# Designing a nanobody against a Sphingomonadales thioesterase superfamily protein

Our target was a thioesterase superfamily protein from Sphingomonadales, possibly a single domain of it.

Target sequence: MKDFSLPLTATAESIDELGHVNNAVWVQWIQQVATGHWDAVAPESHKQAYIWVVVRHEIDYLRALGPGETVIARTWVADKPQGARFDRFMEFTGQDGKVHVRARTVWALLDKASGRPLRVTDAIVAPFAE

Starting nanobody, numbered sequentially along its chain: QVQLVESGGGLVQAGGSLRLSCAASGYTSNIKGFGWFRQAPGKEREGVAAMSTELGLYLYADSVKGRFTISRDKGKNTVYLQMDSLKPEDTATYYCAAVERDKKGKLTLHWGQGTQVTVSS

Here is the predicted structure of the unmutated complex.
């Protein structure tokens, strides 16, 4: 699957009492990057028909990130969905090449109008592969 | 190697606008993302805006949302930061950064030398 990357740095408001990026901020970045990917690649018809909800985050907090420090966010989706679910992966890497945070997020596809789960079809996956 | 040159900084009154440019040169085919960062005297460098080169994915700092826009000229490897409704607290040196994937797949961050923006009250 195609991946993409962008650089990120914490603001002072993101720093907790330990002098590091708050763990909740990492979740916010994970969700912002994921929803941005969908918004960028999905056809308008898909955006009007479908909504994604998170059902699970698995996050490894491997290295703290201090103020003014920069990470590169890299994200991709799994090769295949499973039923109504689709896995997304994300790594946040420091300038030294070491991983600060690694995440797997399980998204569930819902019909926007009814709220019922829908099978993730090949047509829905295809824009992420390009 | 990838080289980044910023331009477009200057002195502007509060409420004004400025457009920064960042020209990328060298082996630019493997650039995967761009960012604008700023550093005021005595403060840490902070992220302002970022984008991927292959998608329309954009992220903005909360302090600049709705006022600043990152964009890219397709084919010219130039990224811009349009800054509207400028405030004195936006005064800083602004840096362009690019994410490159090297031949081994390693991600490397390249920095420009910066351009000064001064917003007078």
């Amino acid at each position: 699957m195609k991946d993409f990357s962008l650089p990120l740095t914490a603001t002072a408001e993101s720093i907790d009492e330990l002098g590091h990026v708050n763990n909740a901020v990492w979740v916010q970045w994970i969700q912002q990057v994921a929803t941005g990917h969908w918004d960028a690649v999905a056809p308008e018809s898909h955006k009007q028909a479908y909504i994604w909800v998170v059902v699970r985050h698995e996050i490894d907090y491997l290295r703290a990130l201090g103020p003014g420090e920069t990470v590169i966010a890299r994200t991709w989706v799994a090769d295949k969905p499973q039923g109504a679910r689709f896995d997304r992966f994300m790594e946040f890497t420091g300038q030294d090449g070491k991983v600060h945070v690694r995440a797997r997020t399980v998204w569930a596809l819902l019909d926007k109008a009814s709220g019922r789960p829908l099978r993730v079809t090949d047509a829905i996956v295809a824009p992420f592969a390009e | 190697q990838v080289q980044l040159v910023e331009s477009g900084g200057g002195l502007v009154q509060a409420g004004g606008s400025l457009r920064l440019s960042c020209a990328a040169s060298g082996y630019t085919s493997n650039i995967k993302g761009f960012g604008w960062f700023r550093q005021a005297p005595g403060k840490e460098r902070e992220g302002v805006a970022a984008m991927s080169t292959e998608l329309g994915l954009y992220l903005y700092a909360d302090s600049v949302k709705g006022r600043f826009t990152i964009s890219r000229d397709k084919g010219k490897n130039t990224v811009y930061l349009q800054m509207d409704s400028l405030k004195p607290e936006d005064t800083a040196t602004y840096y362009c950064a690019a994410v490159e994937r090297d031949k081994k797949g390693k991600l490397t961050l390249h920095w420009g030398q910066g351009t000064q923006v001064t917003v007078s009250s």

Every structure you will meet is a computed model, and every binding outcome is a prediction drawn from those models rather than a measurement.

## 1. E54S

E54S was predicted to make the nanobody bind worse. In CDR2, the glutamate had rested against the target's K2 and formed a salt bridge with it. With serine, the model could not place the binder reliably. Short and uncharged, serine probably gave up that hold and offered nothing in return. The starting design remained our template, the best design so far.

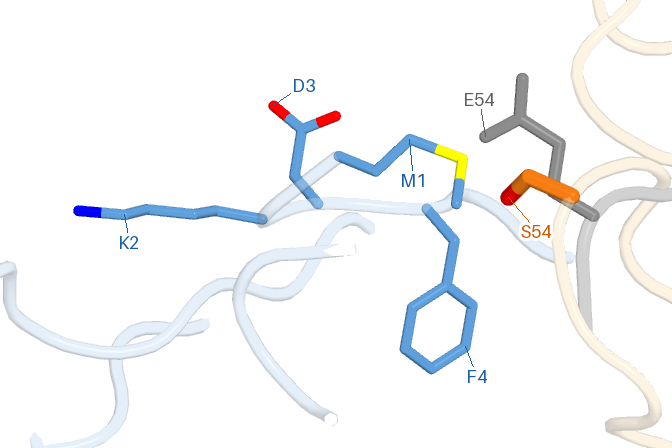
E54S near target residues K2, D3 and F4, with the old side chain gray, the new one orange and the target's residues blue. Only one of the repeated predictions is pictured each time, with dashes for its possible hydrogen bonds; only those that persist from model to model count as bonds in the text.

## 2. G33K, F34Y and E54R

For the variant with G33K, F34Y and E54R, predicted affinity fell sharply, and no dependable pose emerged. In CDR1, G33 had only grazed the target's S5, and F34 its P7. Lysine may have been too long for position 33, while R54 would have faced the target's K2 with a like charge. We could not separate these effects, and the template stood.

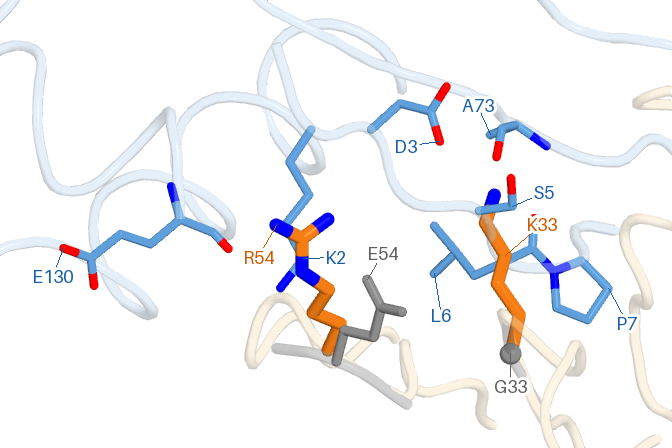
G33K and E54R, with the variant laid onto the earlier design's pose, near target residues including K2, D3, S5 and L6.

## 3. G33S

The G33S substitution boosted predicted affinity. Where glycine had just brushed the target's S5, serine hydrogen-bonded to that residue's backbone and packed against L6. A small polar side chain seems well suited to this strand's available backbone. Elsewhere, the binder's L57 picked up target H37, while its A50 lost target L6 and its L109 lost target P7. This variant became the template.

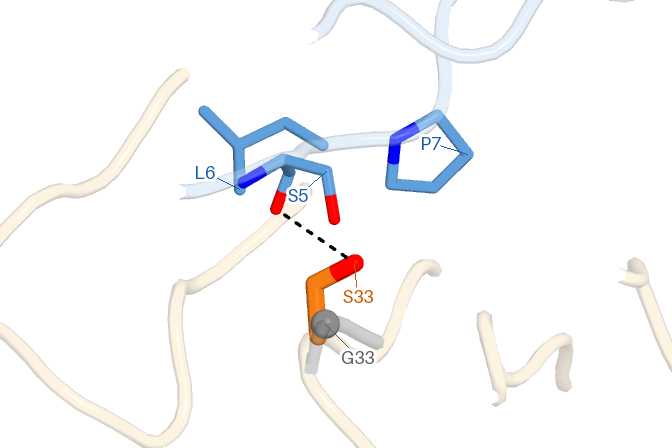
G33S beside target residues S5, L6 and P7.

## 4. L107T

L107T made the nanobody a much poorer binder in the prediction. This CDR3 leucine had lain across I72 and R74 on a target strand, and with threonine the binding pose became uncertain. Leucine can cover both an isoleucine and the hydrocarbon stem of an arginine, which the shorter, more polar threonine probably could not. We kept L107.

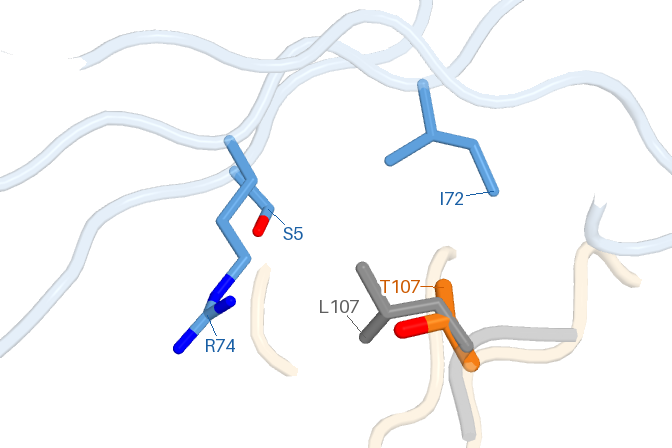
L107T with target residues S5, I72 and R74.

## 5. A50Y, G56I and L59Q

With A50Y, G56I and L59Q together, predicted affinity dropped far below the template's, and the model found no convincing complex. All three positions were in CDR2: A50 had sat against target P7, G56 had skimmed A40, and L59 had packed against L6 and Q32. Tyrosine may have crowded the proline, or glutamine may have weakened a nonpolar contact. None was carried forward.

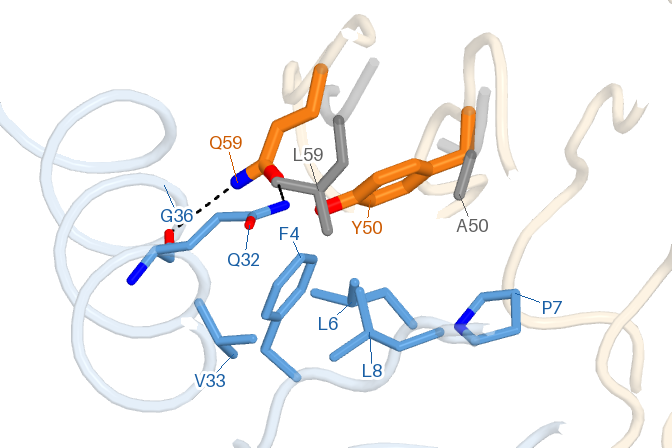
L59Q and A50Y among target residues including L6, P7, L8 and Q32.

## 6. F34Y

F34Y left predicted affinity about where it was. Phenylalanine and tyrosine alike made only glancing contact with the target's P7, so the added hydroxyl apparently had little to do. In hindsight, F34Y was an unlikely cause of the drop in variant 2. The template kept F34.

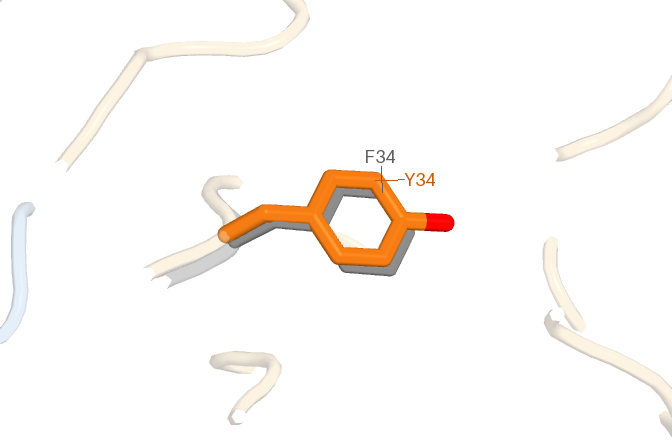
F34Y, with no target residue close enough to be drawn.

## 7. G56K and L59N

G56K and L59N were predicted to make the nanobody bind far worse. Here we did have a pose to inspect. Lysine, like glycine, merely brushed the target's A40. At position 59, however, leucine's packing against target L6 and Q32 gave way to asparagine's faint contacts with L6, L8 and Q32. That suggested lost nonpolar packing, though the lysine may have contributed. The template was unchanged.

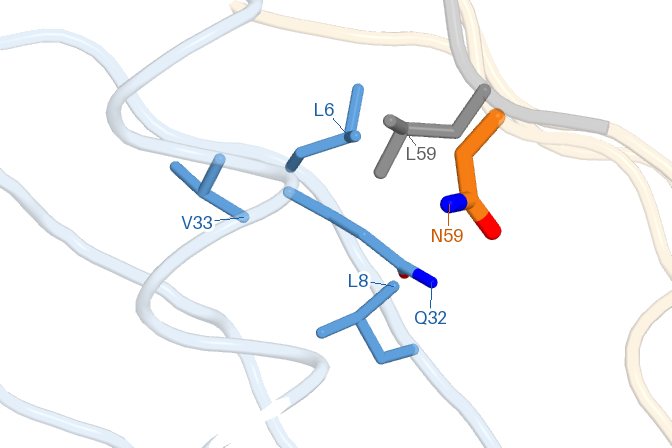
L59N facing target residues L6, L8, Q32 and V33.

## 8. G35I, V99I and L109I

For the combination of G35I, V99I and L109I, computed affinity fell steeply, with no trustworthy pose. G35 in CDR1 had lightly touched target P7. In CDR3, V99 had packed against target P7 and I72, and L109 against T70 and Q95. The CDR3 substitutions were chemically mild, whereas G35I put a branched side chain where there had been none. Crowding there was plausible but not isolated, and we kept the template.

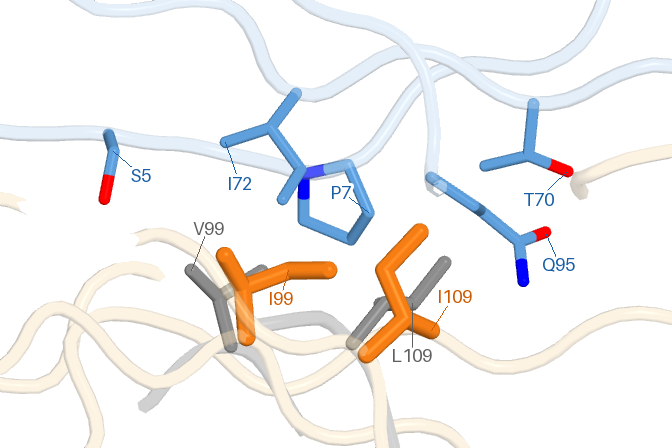
L109I and V99I, with the variant laid onto the earlier design's pose, near target residues including P7, T70, I72 and Q95.

## 9. G56N, L57K and L107A

Together, G56N, L57K and L107A severely compromised predicted affinity, leaving the binder without a reliable placement. Besides altering G56 near target A40, this variant removed two well-packed leucines. L57 had contacted the target's F4, L6, G36 and H37, a largely nonpolar patch that would likely resist a charge. At 107, alanine offered even less reach toward target I72 and R74 than threonine had. Either change could have been enough, and the template stood.

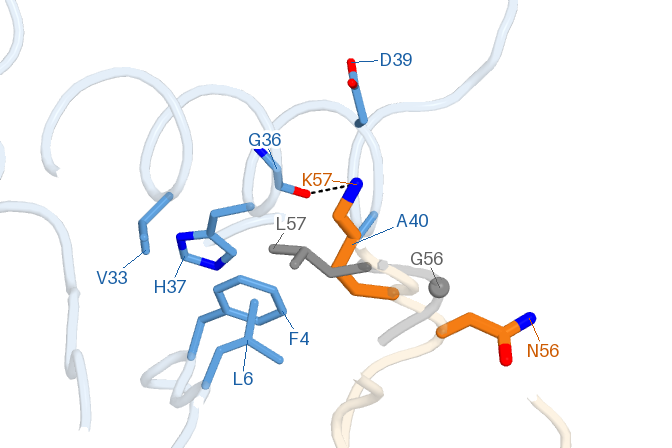
L57K and G56N near target residues including F4, L6, G36, H37 and A40.

## 10. L55V

L55V made the nanobody bind better in the prediction. Both leucine and valine at this CDR2 position packed against the target's F4 and V41, so the contacts did not explain the gain. Perhaps the more compact valine settled more easily against the same nonpolar surface. V55 joined S33 in the template.

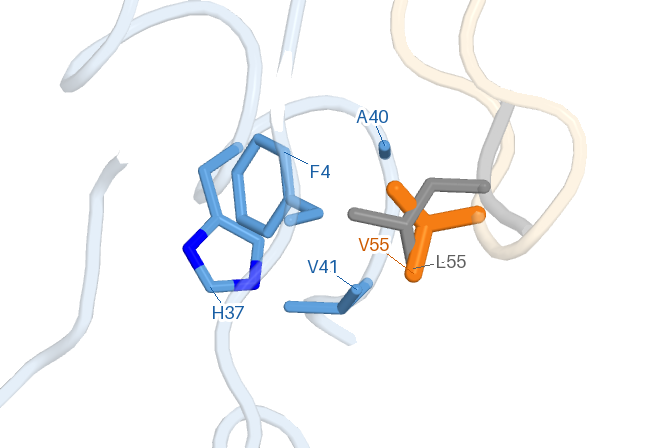
L55V with target residues F4, H37, A40 and V41.

## 11. E54V, Y58R and T108R

For the variant carrying E54V, Y58R and T108R, predicted affinity rose. Position 54 traded its salt bridge with target K2 for packing against F4. Position 58 had no consistent target contact before or after, and position 108 in CDR3 only grazed target I72 either way.

Now recall E54S. The salt bridge was evidently dispensable here, perhaps because valine supplied a replacement contact that serine could not. Still, we could not credit valine alone, and all three substitutions entered the template.

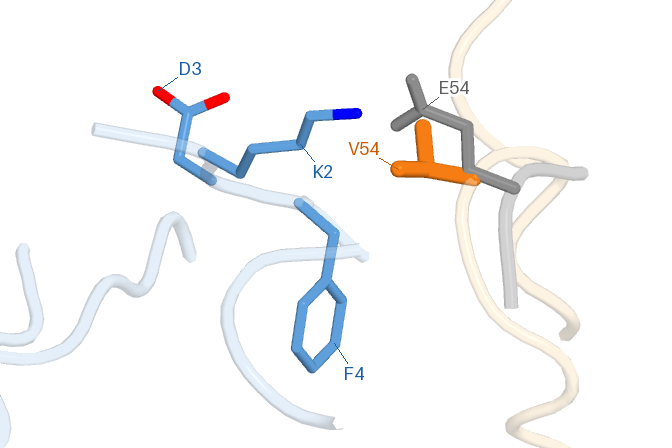
E54V beside target residues K2, D3 and F4.

## 12. S52Y and L59I

The pair S52Y and L59I cut predicted affinity heavily, and the model could not settle on a pose. In CDR2, S52 had been in slight contact with target F4 and L6, and L59 had packed against L6. A tyrosine ring may not have fitted at 52, or isoleucine's earlier branching may have spoiled the fit at 59. Neither was kept.

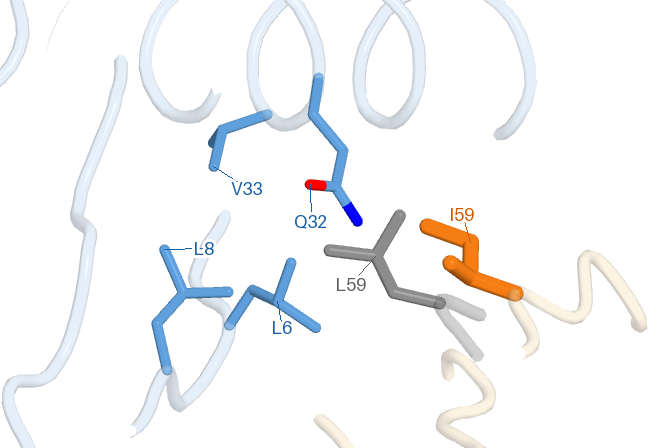
L59I near target residues L6, L8, Q32 and V33.

## 13. G56P and L57I

G56P and L57I were predicted to make the nanobody bind better. Glycine had hardly reached the target's A40, whereas proline packed against both A40 and V41 on the helix. Isoleucine retained leucine's contacts with target F4, L6 and G36, and exchanged H37 for V33. The pair seemed to match this nonpolar surface more closely, and proline may also have stiffened the loop. Both went into the template, with their separate contributions unknown.

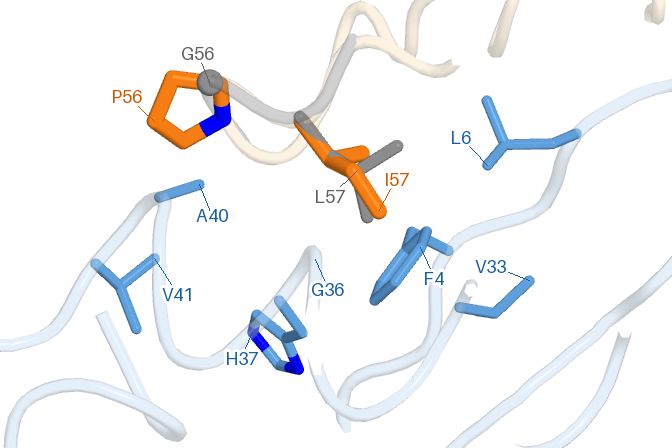
L57I and G56P against target residues including F4, L6, V33, G36, A40 and V41.

## 14. G35D and S52P

With G35D and S52P, predicted affinity fell a long way, and the pose was no longer credible. G35 had been lightly touching target P7, and S52 the target strand from F4 to L6. Aspartate may have brought both bulk and an unpaired charge into a tight space, while proline may have distorted CDR2. We retained the template.

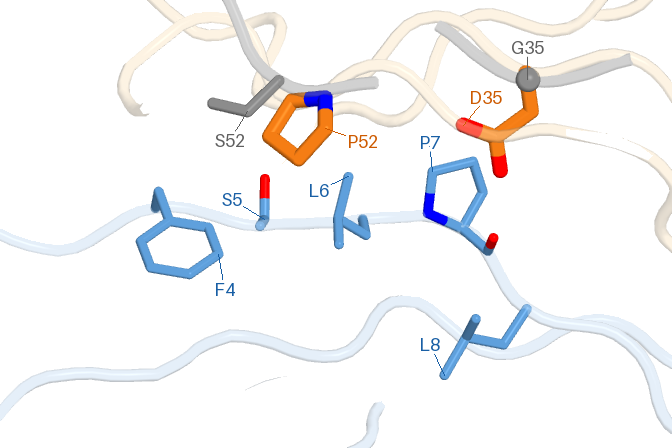
S52P and G35D, with the variant laid onto the earlier design's pose, near target residues F4 to L8.

## 15. G35M

The G35M substitution greatly compromised predicted affinity. Glycine's slight contact with target P7 gave way to a complex the model could not place with confidence. This time position 35 had changed alone, and even a flexible, nonpolar side chain was not accommodated. We inferred that glycine leaves room for the target's proline, which would also fit the variants containing G35I and G35D. G35 stayed.

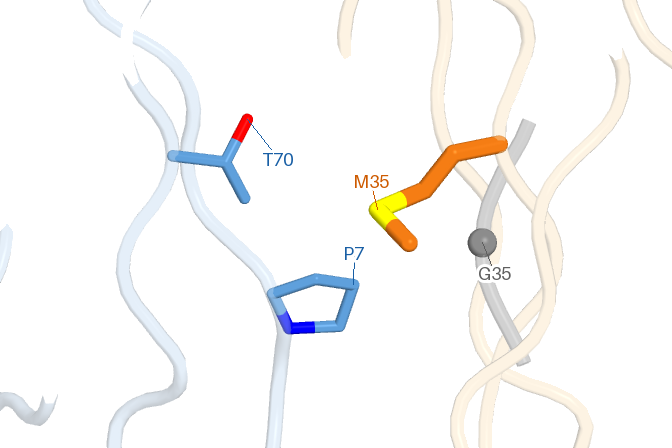
G35M with target residues P7 and T70.

## 16. F34Y and K103S

F34Y and K103S made no appreciable difference to predicted binding. Position 34 again only grazed the target's P7, and position 103 in CDR3 had no lasting target contact as either lysine or serine. The binder's W111 lost its hydrogen bond to target Q95, without an evident overall cost. The template did not change.

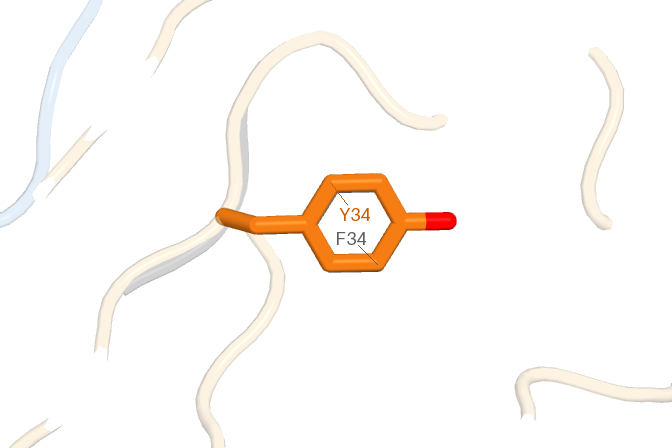
F34Y, with no target residue near enough to appear.

## 17. S33L, G35L and P56L

For the variant with S33L, G35L and P56L, predicted affinity fell drastically, and no reliable complex formed in the model. S33 had hydrogen-bonded to the backbone of target S5 and packed against L6, G35 had skimmed P7, and P56 had packed against A40 and V41. Leucine could not supply serine's side-chain hydrogen bond and probably crowded position 35, although no single cause was isolated. We kept the template.

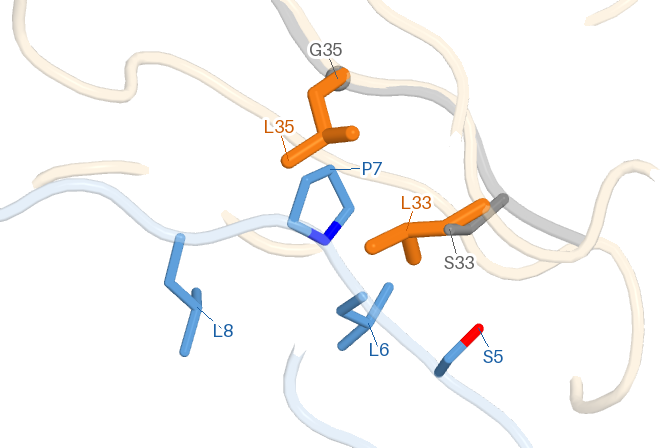
S33L and G35L, with the variant laid onto the earlier design's pose, near target residues S5, L6, P7 and L8.

## What the predictions favored

The best design was variant 13, carrying G33S, E54V, L55V, G56P, L57I, Y58R and T108R. It was predicted to bind far better than the starting nanobody, with a confidently modeled interface.

Final sequence: QVQLVESGGGLVQAGGSLRLSCAASGYTSNIKSFGWFRQAPGKEREGVAAMSTVVPIRLYADSVKGRFTISRDKGKNTVYLQMDSLKPEDTATYYCAAVERDKKGKLRLHWGQGTQVTVSS

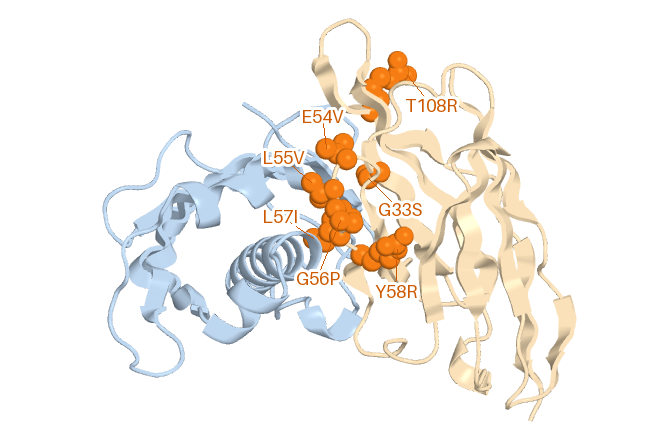
The whole final complex, with the target pale blue, the binder pale orange and the side chains that differ from the start as orange spheres.

So what did this target want? The predictions favored compact nonpolar side chains in CDR2. The binder's V54, V55, P56 and I57 together covered target F4 and L6 and the helical surface from V33 to V41, with L59 alongside on L6 and Q32. In CDR1, they favored a small hydrogen-bonding residue at 33 for the backbone of target S5, and glycine at 35 beside target P7. In CDR3, they favored leucine at 107, spanning target I72 and R74.

Other binder residues supported the interface but were never varied alone. A50, V99 and the framework's F37 gathered around target P7, L109 and W111 met T70 and Q95, and E44 rested against P67. The binder's R101 formed a salt bridge with target D3, despite lying near the like charge of R74.

The predictions argued most directly against bulk at binder position 35, a shorter side chain at 107, and giving up the salt bridge at 54 without a replacement contact. With less certainty, since these substitutions came in combinations, they disfavored large residues at 33, 50 and 52, and polar or charged ones at 57 and 59. Overall, they favored close nonpolar packing and a well-placed hydrogen bond, with room left for the target's strand around P7.